# Design review: a helical minibinder against a metal-binding protein

The starting design was a minibinder of 74 residues in four helices, and it had no well-defined position on its target, a metal-binding protein.

Target sequence: MEPDHGHEYFINRAIEMGAEDAKLLAPKDEVFTGSWVRLKCQFGCGGYGERLTCPPYSPTPQETRKVLDEYESGILVHFPSEENNLKELMADLEREAFLSGYYKSFALAAGPCNFCEECNLEECKHPHKARPSMEACGIDVYKTARNAGYHIEVVKNHKQSQDYFGLLLLE

Starting design: NRFRRFRRLFIRRYGEQAFRNLLAFMAFRASGGEPVDPDDIDIDDDDEFESLEDNEEFWRFVRRYFPDLLAELQ

Folding the sequences together gives this model.
């Protein structure tokens, strides 16, 4: 089955929805995983074990590598700051891609899920929009973004905007 | 009926082709992976879709992935 829209359509949609930028990439070749990424979650962030979108419930880096290898195209979406609507934007892009014929489309967000005050670990209350972040899946976002041509600096003061990325896996 | 109202709201919001793609996907899942061409689906064929009104799997999927549209039916 041929999808209703080419990949460029979804780049434009991301920007229309409020993304700073969006780029095509090949997830199998241009999205990088790292086993070390999970260590930062387990010992460096407060979300481990507390959300279905976070470790240990999110895929391991090895499981993520297998998933990424099944995709020839995806869209890396750039946000200039952590915005509350980034998670909704990525979920909406996935829905539009799905309804356009990309049956295995799937979005990865940035940051821990915030649709519930406390995550119901037995059953997600928002399965239509709750998505793990790239880091929660073991993706090395820093290397992935740099390979895509983004210049990412270590933030040395709070004046600089931070760079946040979502990923739409298309086909 | 409820299916016809859902169809009308869905098409108004997402278009006819999106609805064909949704139905093709639902058929693909129900068949255990047998491909369905969305362009072969007649979305106005009430005889083909008359059982969807009472189809629990269909409405479970709608409730899970299109809860906002389902709320508009109420």

All structures and changes in binding described here were computed, not measured. Each round mutated the incumbent, meaning the best design up to that point.

## Round 1: F25R and Y65I

Two aromatic binder residues were replaced, F25 in helix 2 by arginine and Y65 in helix 4 by isoleucine. Neither had contacts that could be assigned in the starting design.

Predicted affinity fell, and the pair was dropped. The variant's placement was also uncertain, so the loss could not be traced to either mutation.

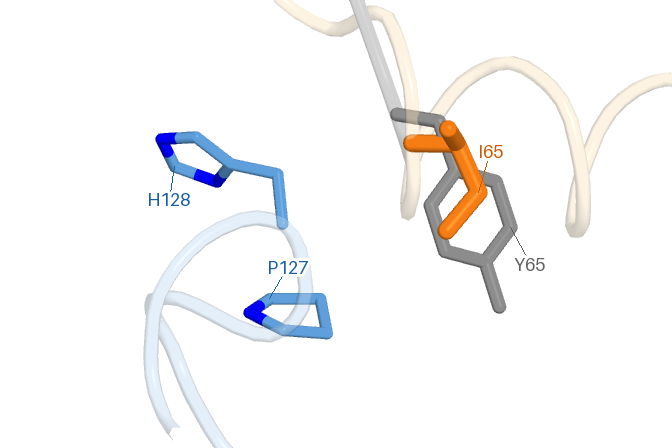
Y65I is shown with target P127 and H128, the old side chain in gray, the new one in orange and the target's residues in blue. Throughout, dashed lines are the polar contacts of just the one model drawn; some don't hold up in repeat predictions, and the text doesn't count them.

## Round 2: R64E

This mutation reversed the charge of binder R64, a helix 4 residue with no known partner at this stage.

The calculation disfavored it, and the arginine stayed. With no reliable model of either complex, contacts offered no explanation.

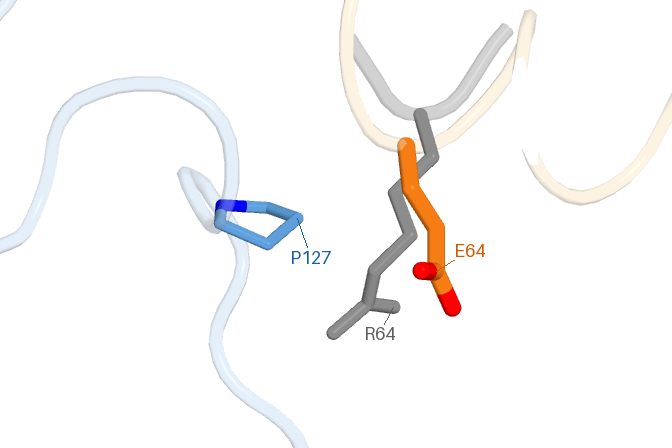
R64E is shown with target P127.

## Round 3: Y14L and A24S

Binder Y14 in helix 1 became leucine, losing its ring and hydroxyl, while A24 in helix 2 became serine. What either had touched was unknown.

Computed binding went down, and neither mutation was kept. The variant found no settled position. Serine generally suits a helix less well than alanine, but that possible cost could not be separated from the loss of the tyrosine.

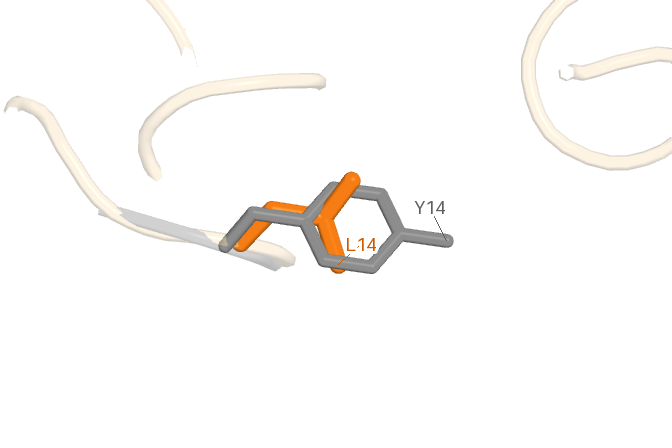
Y14L is shown with the old binder laid onto the new pose, and no target residue lies close enough to be drawn.

## Round 4: A18V and F61Y

A branched valine replaced binder A18 in helix 2, and F61 in helix 4 gained a hydroxyl by becoming tyrosine. The original residues had no dependable contacts.

The pair was computed to be unfavorable and was discarded. The binder's position remained unresolved, as did the cause of the loss.

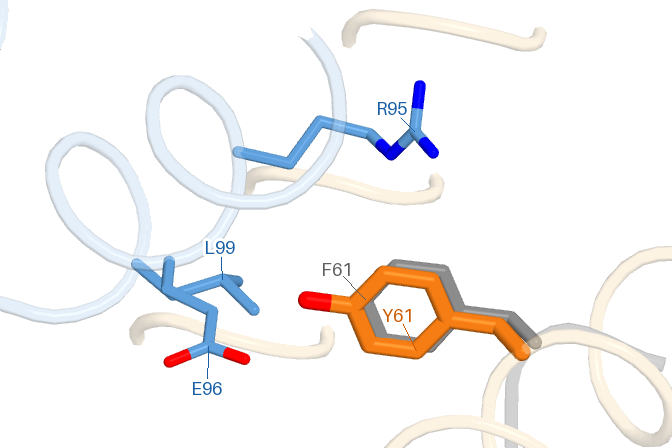
F61Y is shown with target R95, E96 and L99, the old binder laid onto the new pose.

## Round 5: A24L

Binder A24 in helix 2, still without an identifiable partner, was enlarged to leucine.

Predicted affinity was essentially unchanged, and the starting design remained the incumbent. The added hydrophobic bulk seemed tolerated, but it did not settle the binder on the target.

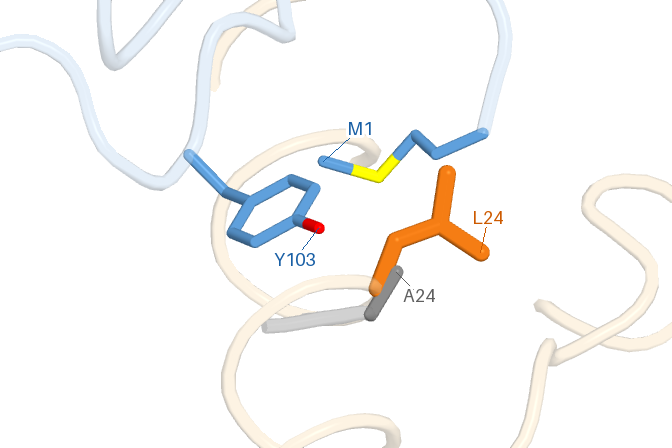
A24L is shown with target M1 and Y103.

## Round 6: Y65R

Binder Y65 in helix 4, whose contacts were undefined, was exchanged for a flexible, positively charged arginine.

Computed binding went up, and the variant became the incumbent. The binder now had a pose that could be interpreted. R65 lay close to target R131, however, and neighboring like charges did not explain a gain. The benefit may have come from how the binder as a whole was seated. Removing the tyrosine had not sufficed in round 1, although F25R complicated that comparison.

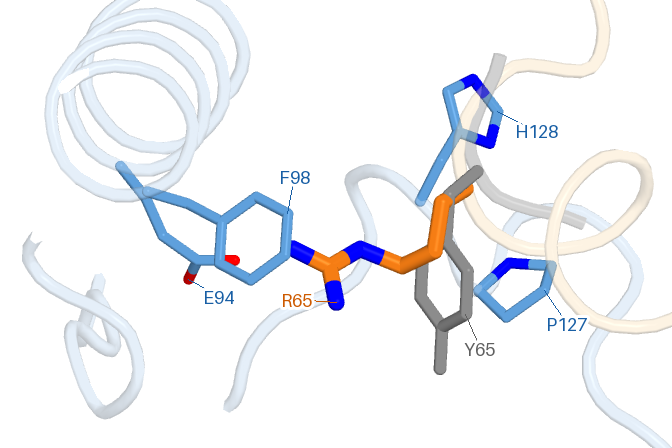
Y65R is shown with target E94, F98, P127 and H128.

## Round 7: Q17K and F66M

Binder Q17 in helix 2, which grazed target D4, became lysine. Binder F66 in helix 4, which rested against target R95 and L99, became methionine.

The calculation disfavored the pair, so the incumbent stood. The variant could no longer be placed reliably. A flexible methionine may have been a poor substitute for a flat ring against the target helix, but the lysine's share in the loss was unknown.

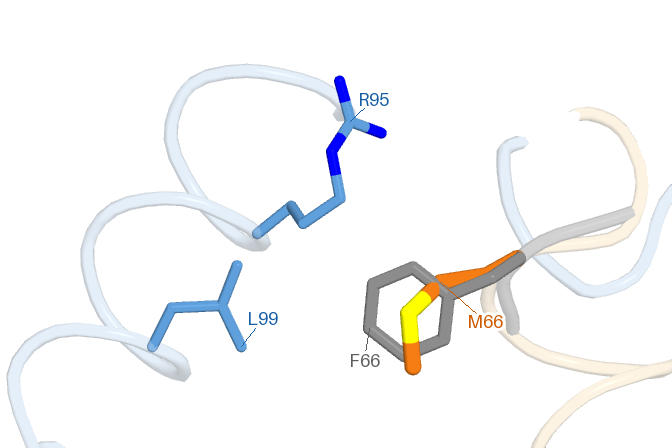
F66M is shown with target R95 and L99.

## Round 8: N21W and D37N

Binder N21 in helix 2 became tryptophan, and loop residue D37 became asparagine. N21 had hydrogen-bonded to target D4 and to the backbone of target L99, which it also lay against. D37 had no persistent contact.

Predicted affinity rose, and both mutations were carried forward. W21 spread across the target's N-terminal M1, E2, P3 and D4, as well as its L99, S100 and G101. It kept a hydrogen bond to D4 and made one to the S100 backbone. Binder Q17 now pressed against target D4 and hydrogen-bonded to it, while binder L22 lost its contact with target F98.

The large indole probably helped by bridging two stretches of the target while still offering a hydrogen-bond donor. N37 made no lasting contact here, though its contribution was not tested separately.

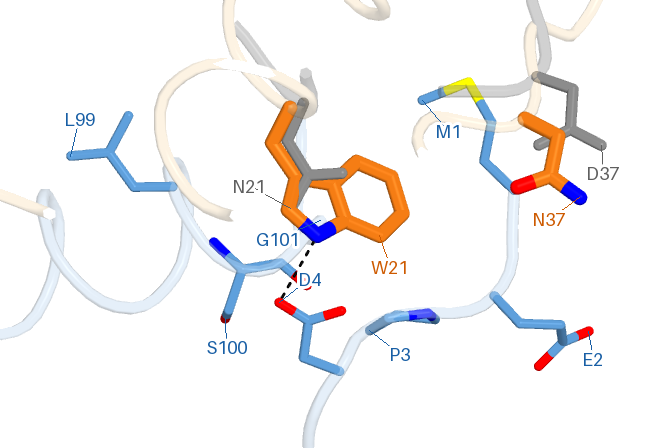
N21W and D37N are shown with target M1, E2, P3, D4, L99, S100 and G101.

## Round 9: R65M

Methionine, long but uncharged, replaced binder R65, which in this incumbent only brushed target E94, R95, F98 and H128.

Computed binding held about level, and R65 was retained. M65 leaned against target H128. The tie suggested that a positive charge was not essential here at this stage, and that another long, flexible side chain could serve.

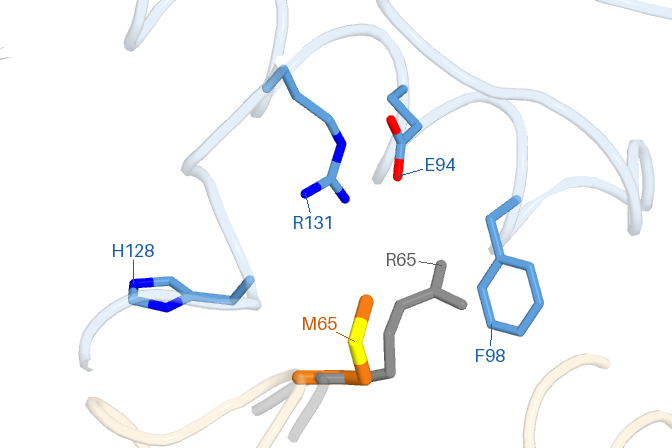
R65M is shown with target E94, F98, H128 and R131.

## Round 10: F66L

Binder F66, lying against target R95 and L99, was changed to leucine with no accompanying mutation.

Predicted affinity fell sharply, and the phenylalanine stayed. L66 made only glancing contact with target R95 and no longer reached L99. Hydrophobicity alone was evidently insufficient, and the ring's reach and flat face were probably needed to cover both residues. That reading also fit the methionine result in round 7.

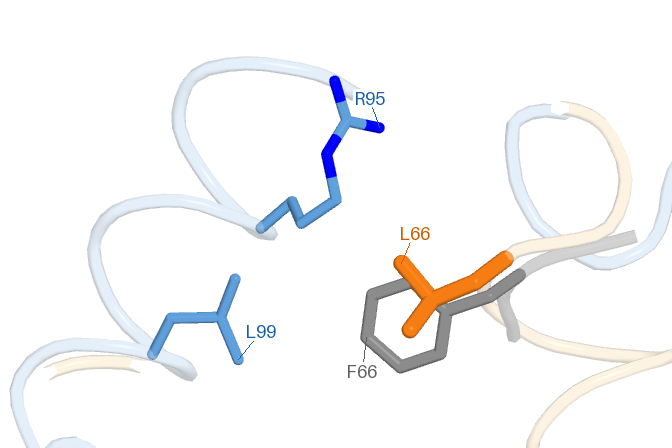
F66L is shown with target R95 and L99.

## Round 11: F61V and D68Q

Both mutations lay in binder helix 4. F61, which sat against target F98, became valine, and D68, which lightly touched target H128, became glutamine.

The combination was computed to be strongly unfavorable and was dropped. The binder lost its defined pose. A short valine was unlikely to replace the contact between two aromatic rings, although removing the charge of D68 may also have mattered.

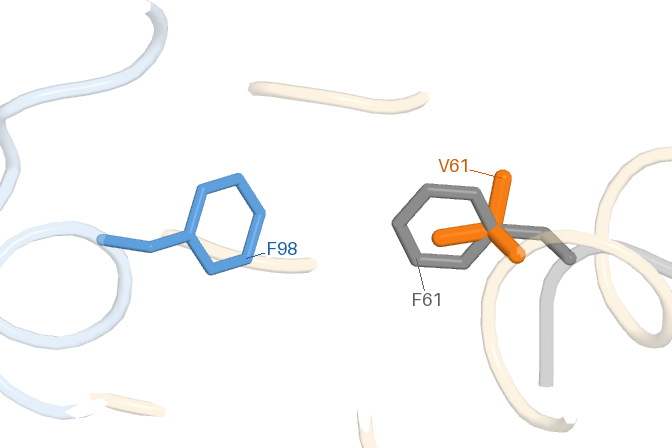
F61V is shown with target F98.

## Round 12: W21R and R64K

Arginine replaced binder W21, which bridged the target's N-terminus and its L99 to G101 stretch. Lysine replaced binder R64, which touched target P127 and shared a backbone-to-backbone hydrogen bond with target H128.

Computed binding went down, leaving the incumbent in place. K64 preserved both interactions. R21 formed a salt bridge with target D4, hydrogen-bonded to the E2 backbone and contacted P3, L99, S100 and G101, but it did not reach M1. The contact changes pointed to position 21, where a salt bridge may not have repaid the loss of the indole's broad surface, though neither mutation was tried alone.

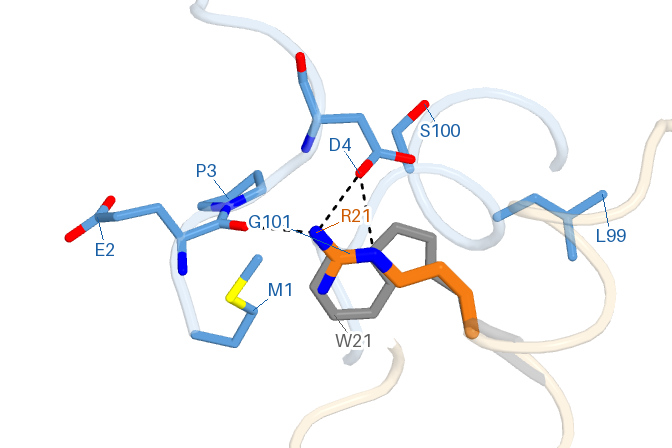
W21R is shown with target M1, E2, P3, D4, L99, S100 and G101.

## Round 13: A18M

Binder A18 in helix 2, whose methyl group met target L99, was lengthened to methionine.

The calculation strongly disfavored the mutation, and alanine was kept. No reliable pose remained. The likeliest reading was that helix 2 approached the target too closely here to fit a longer side chain. The loss with valine in round 4 was compatible with this, but it involved a second mutation and an unplaced binder.

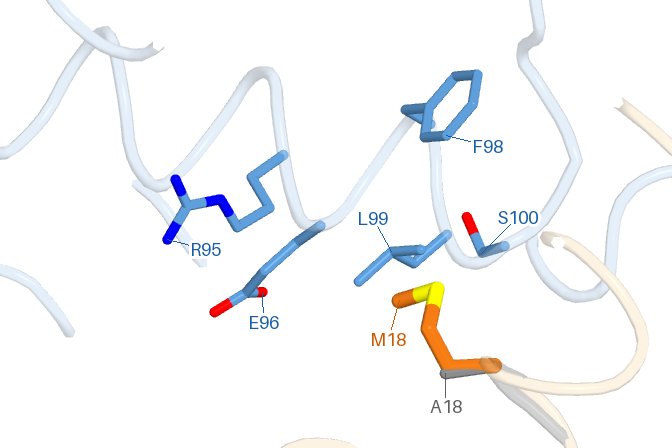
A18M is shown with target R95, E96, F98, L99 and S100, the variant laid onto the earlier design's pose.

## Round 14: Y14I, A18I and P67I

Three binder residues became isoleucine. Y14 in helix 1 had hydrogen-bonded to target R95 and lain against both R95 and L99. Binder A18 had touched the same leucine, and binder P67 in helix 4 had rested on target H128.

Predicted affinity fell steeply, and all three were discarded. The variant had no dependable placement. Losing the tyrosine's interactions and crowding position 18 were both plausible causes, but their effects could not be disentangled from that of P67I.

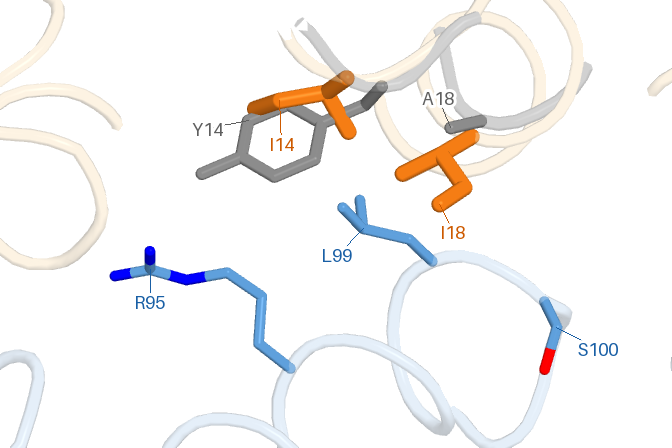
Y14I and A18I are shown with target R95, L99 and S100, the variant laid onto the earlier design's pose.

## Round 15: F49L

Binder F49 in helix 3, which had no sustained contact with the target, became the smaller leucine.

The mutation was favored by the calculation and joined the incumbent. L49 had no regular target partner either, but binder D68 gained a salt bridge with target R95 and closer contact with target H128. Altered packing within the binder may have adjusted helix 4, although the contacts did not establish that link.

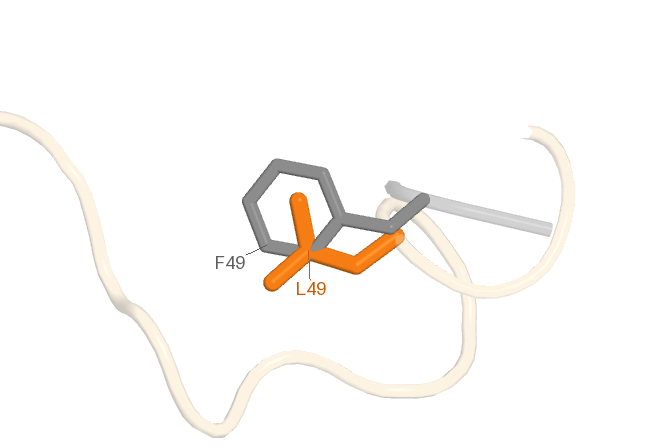
F49L is shown, with no target residue near enough to be drawn.

## Round 16: F3M, Q17R and P67G

Binder F3 in helix 1, which had no consistent target contact, became methionine. Binder Q17, which touched and hydrogen-bonded to target D4, became arginine. Binder P67, which rested on target H128, became glycine.

Computed binding went up, and all three were kept. R17 stayed against target D4 and formed a salt bridge with it, while M3 and G67 had no stable partners. Elsewhere, binder W21 gained contact with target Y103, binder F25 gained a backbone hydrogen bond with that tyrosine, and binder R65 formed a salt bridge with target E94. The new charge pairs were a plausible source of the gain, and replacing the proline may have let helix 4 resettle, but no single mutation could be credited.

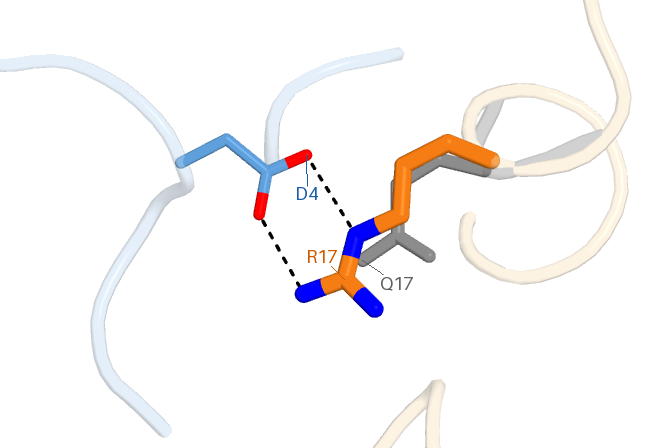
Q17R is shown with target D4.

## The resulting design

The round 16 design was the best overall, with a confidently modelled interface and a predicted affinity far above that of the start. It carried F3M, Q17R, N21W, D37N, F49L, Y65R and P67G.

Final design: NRMRRFRRLFIRRYGERAFRWLLAFMAFRASGGEPVNPDDIDIDDDDELESLEDNEEFWRFVRRRFGDLLAELQ

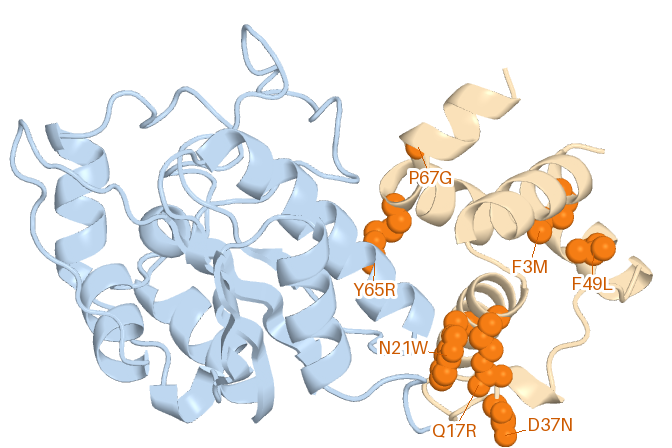
The whole final complex is shown with the target in pale blue, the binder in pale orange and the side chains that differ from the start as orange spheres.

## What the predictions favored against this target

The predictions favored a binder that covered target F98 and L99 with mostly aromatic side chains. Binder F10, Y14, A18, W21 and F66 surrounded L99, while binder F25, F61 and F66 met F98. Single mutations gave the firmest support to a phenylalanine at binder position 66 and a small residue at 18. The case for Y14 and F61 rested on their contacts and on combined mutations.

Beside that patch, the preferred residue at binder position 21 was a broad, hydrogen-bonding tryptophan spanning the target's N-terminus and its L99 to Y103 region. Binder F25 and F28 also met target Y103, and binder N37 and P38 met target M1. Complementary charges completed the modelled interface, with binder R17, R65 and D68 paired with target D4, E94 and R95, respectively, although methionine had served about equally at 65 before that pair formed. Binder R64 held target H128 through its backbone, an interaction that lysine also made.

The calculation disfavored added bulk at binder position 18, as well as variants that put aliphatic residues at 14, 61 or 66 or traded W21 for arginine. It favored adding salt bridges while the aromatic contacts stayed intact and, as F49L showed, it could also reward a change outside the interface.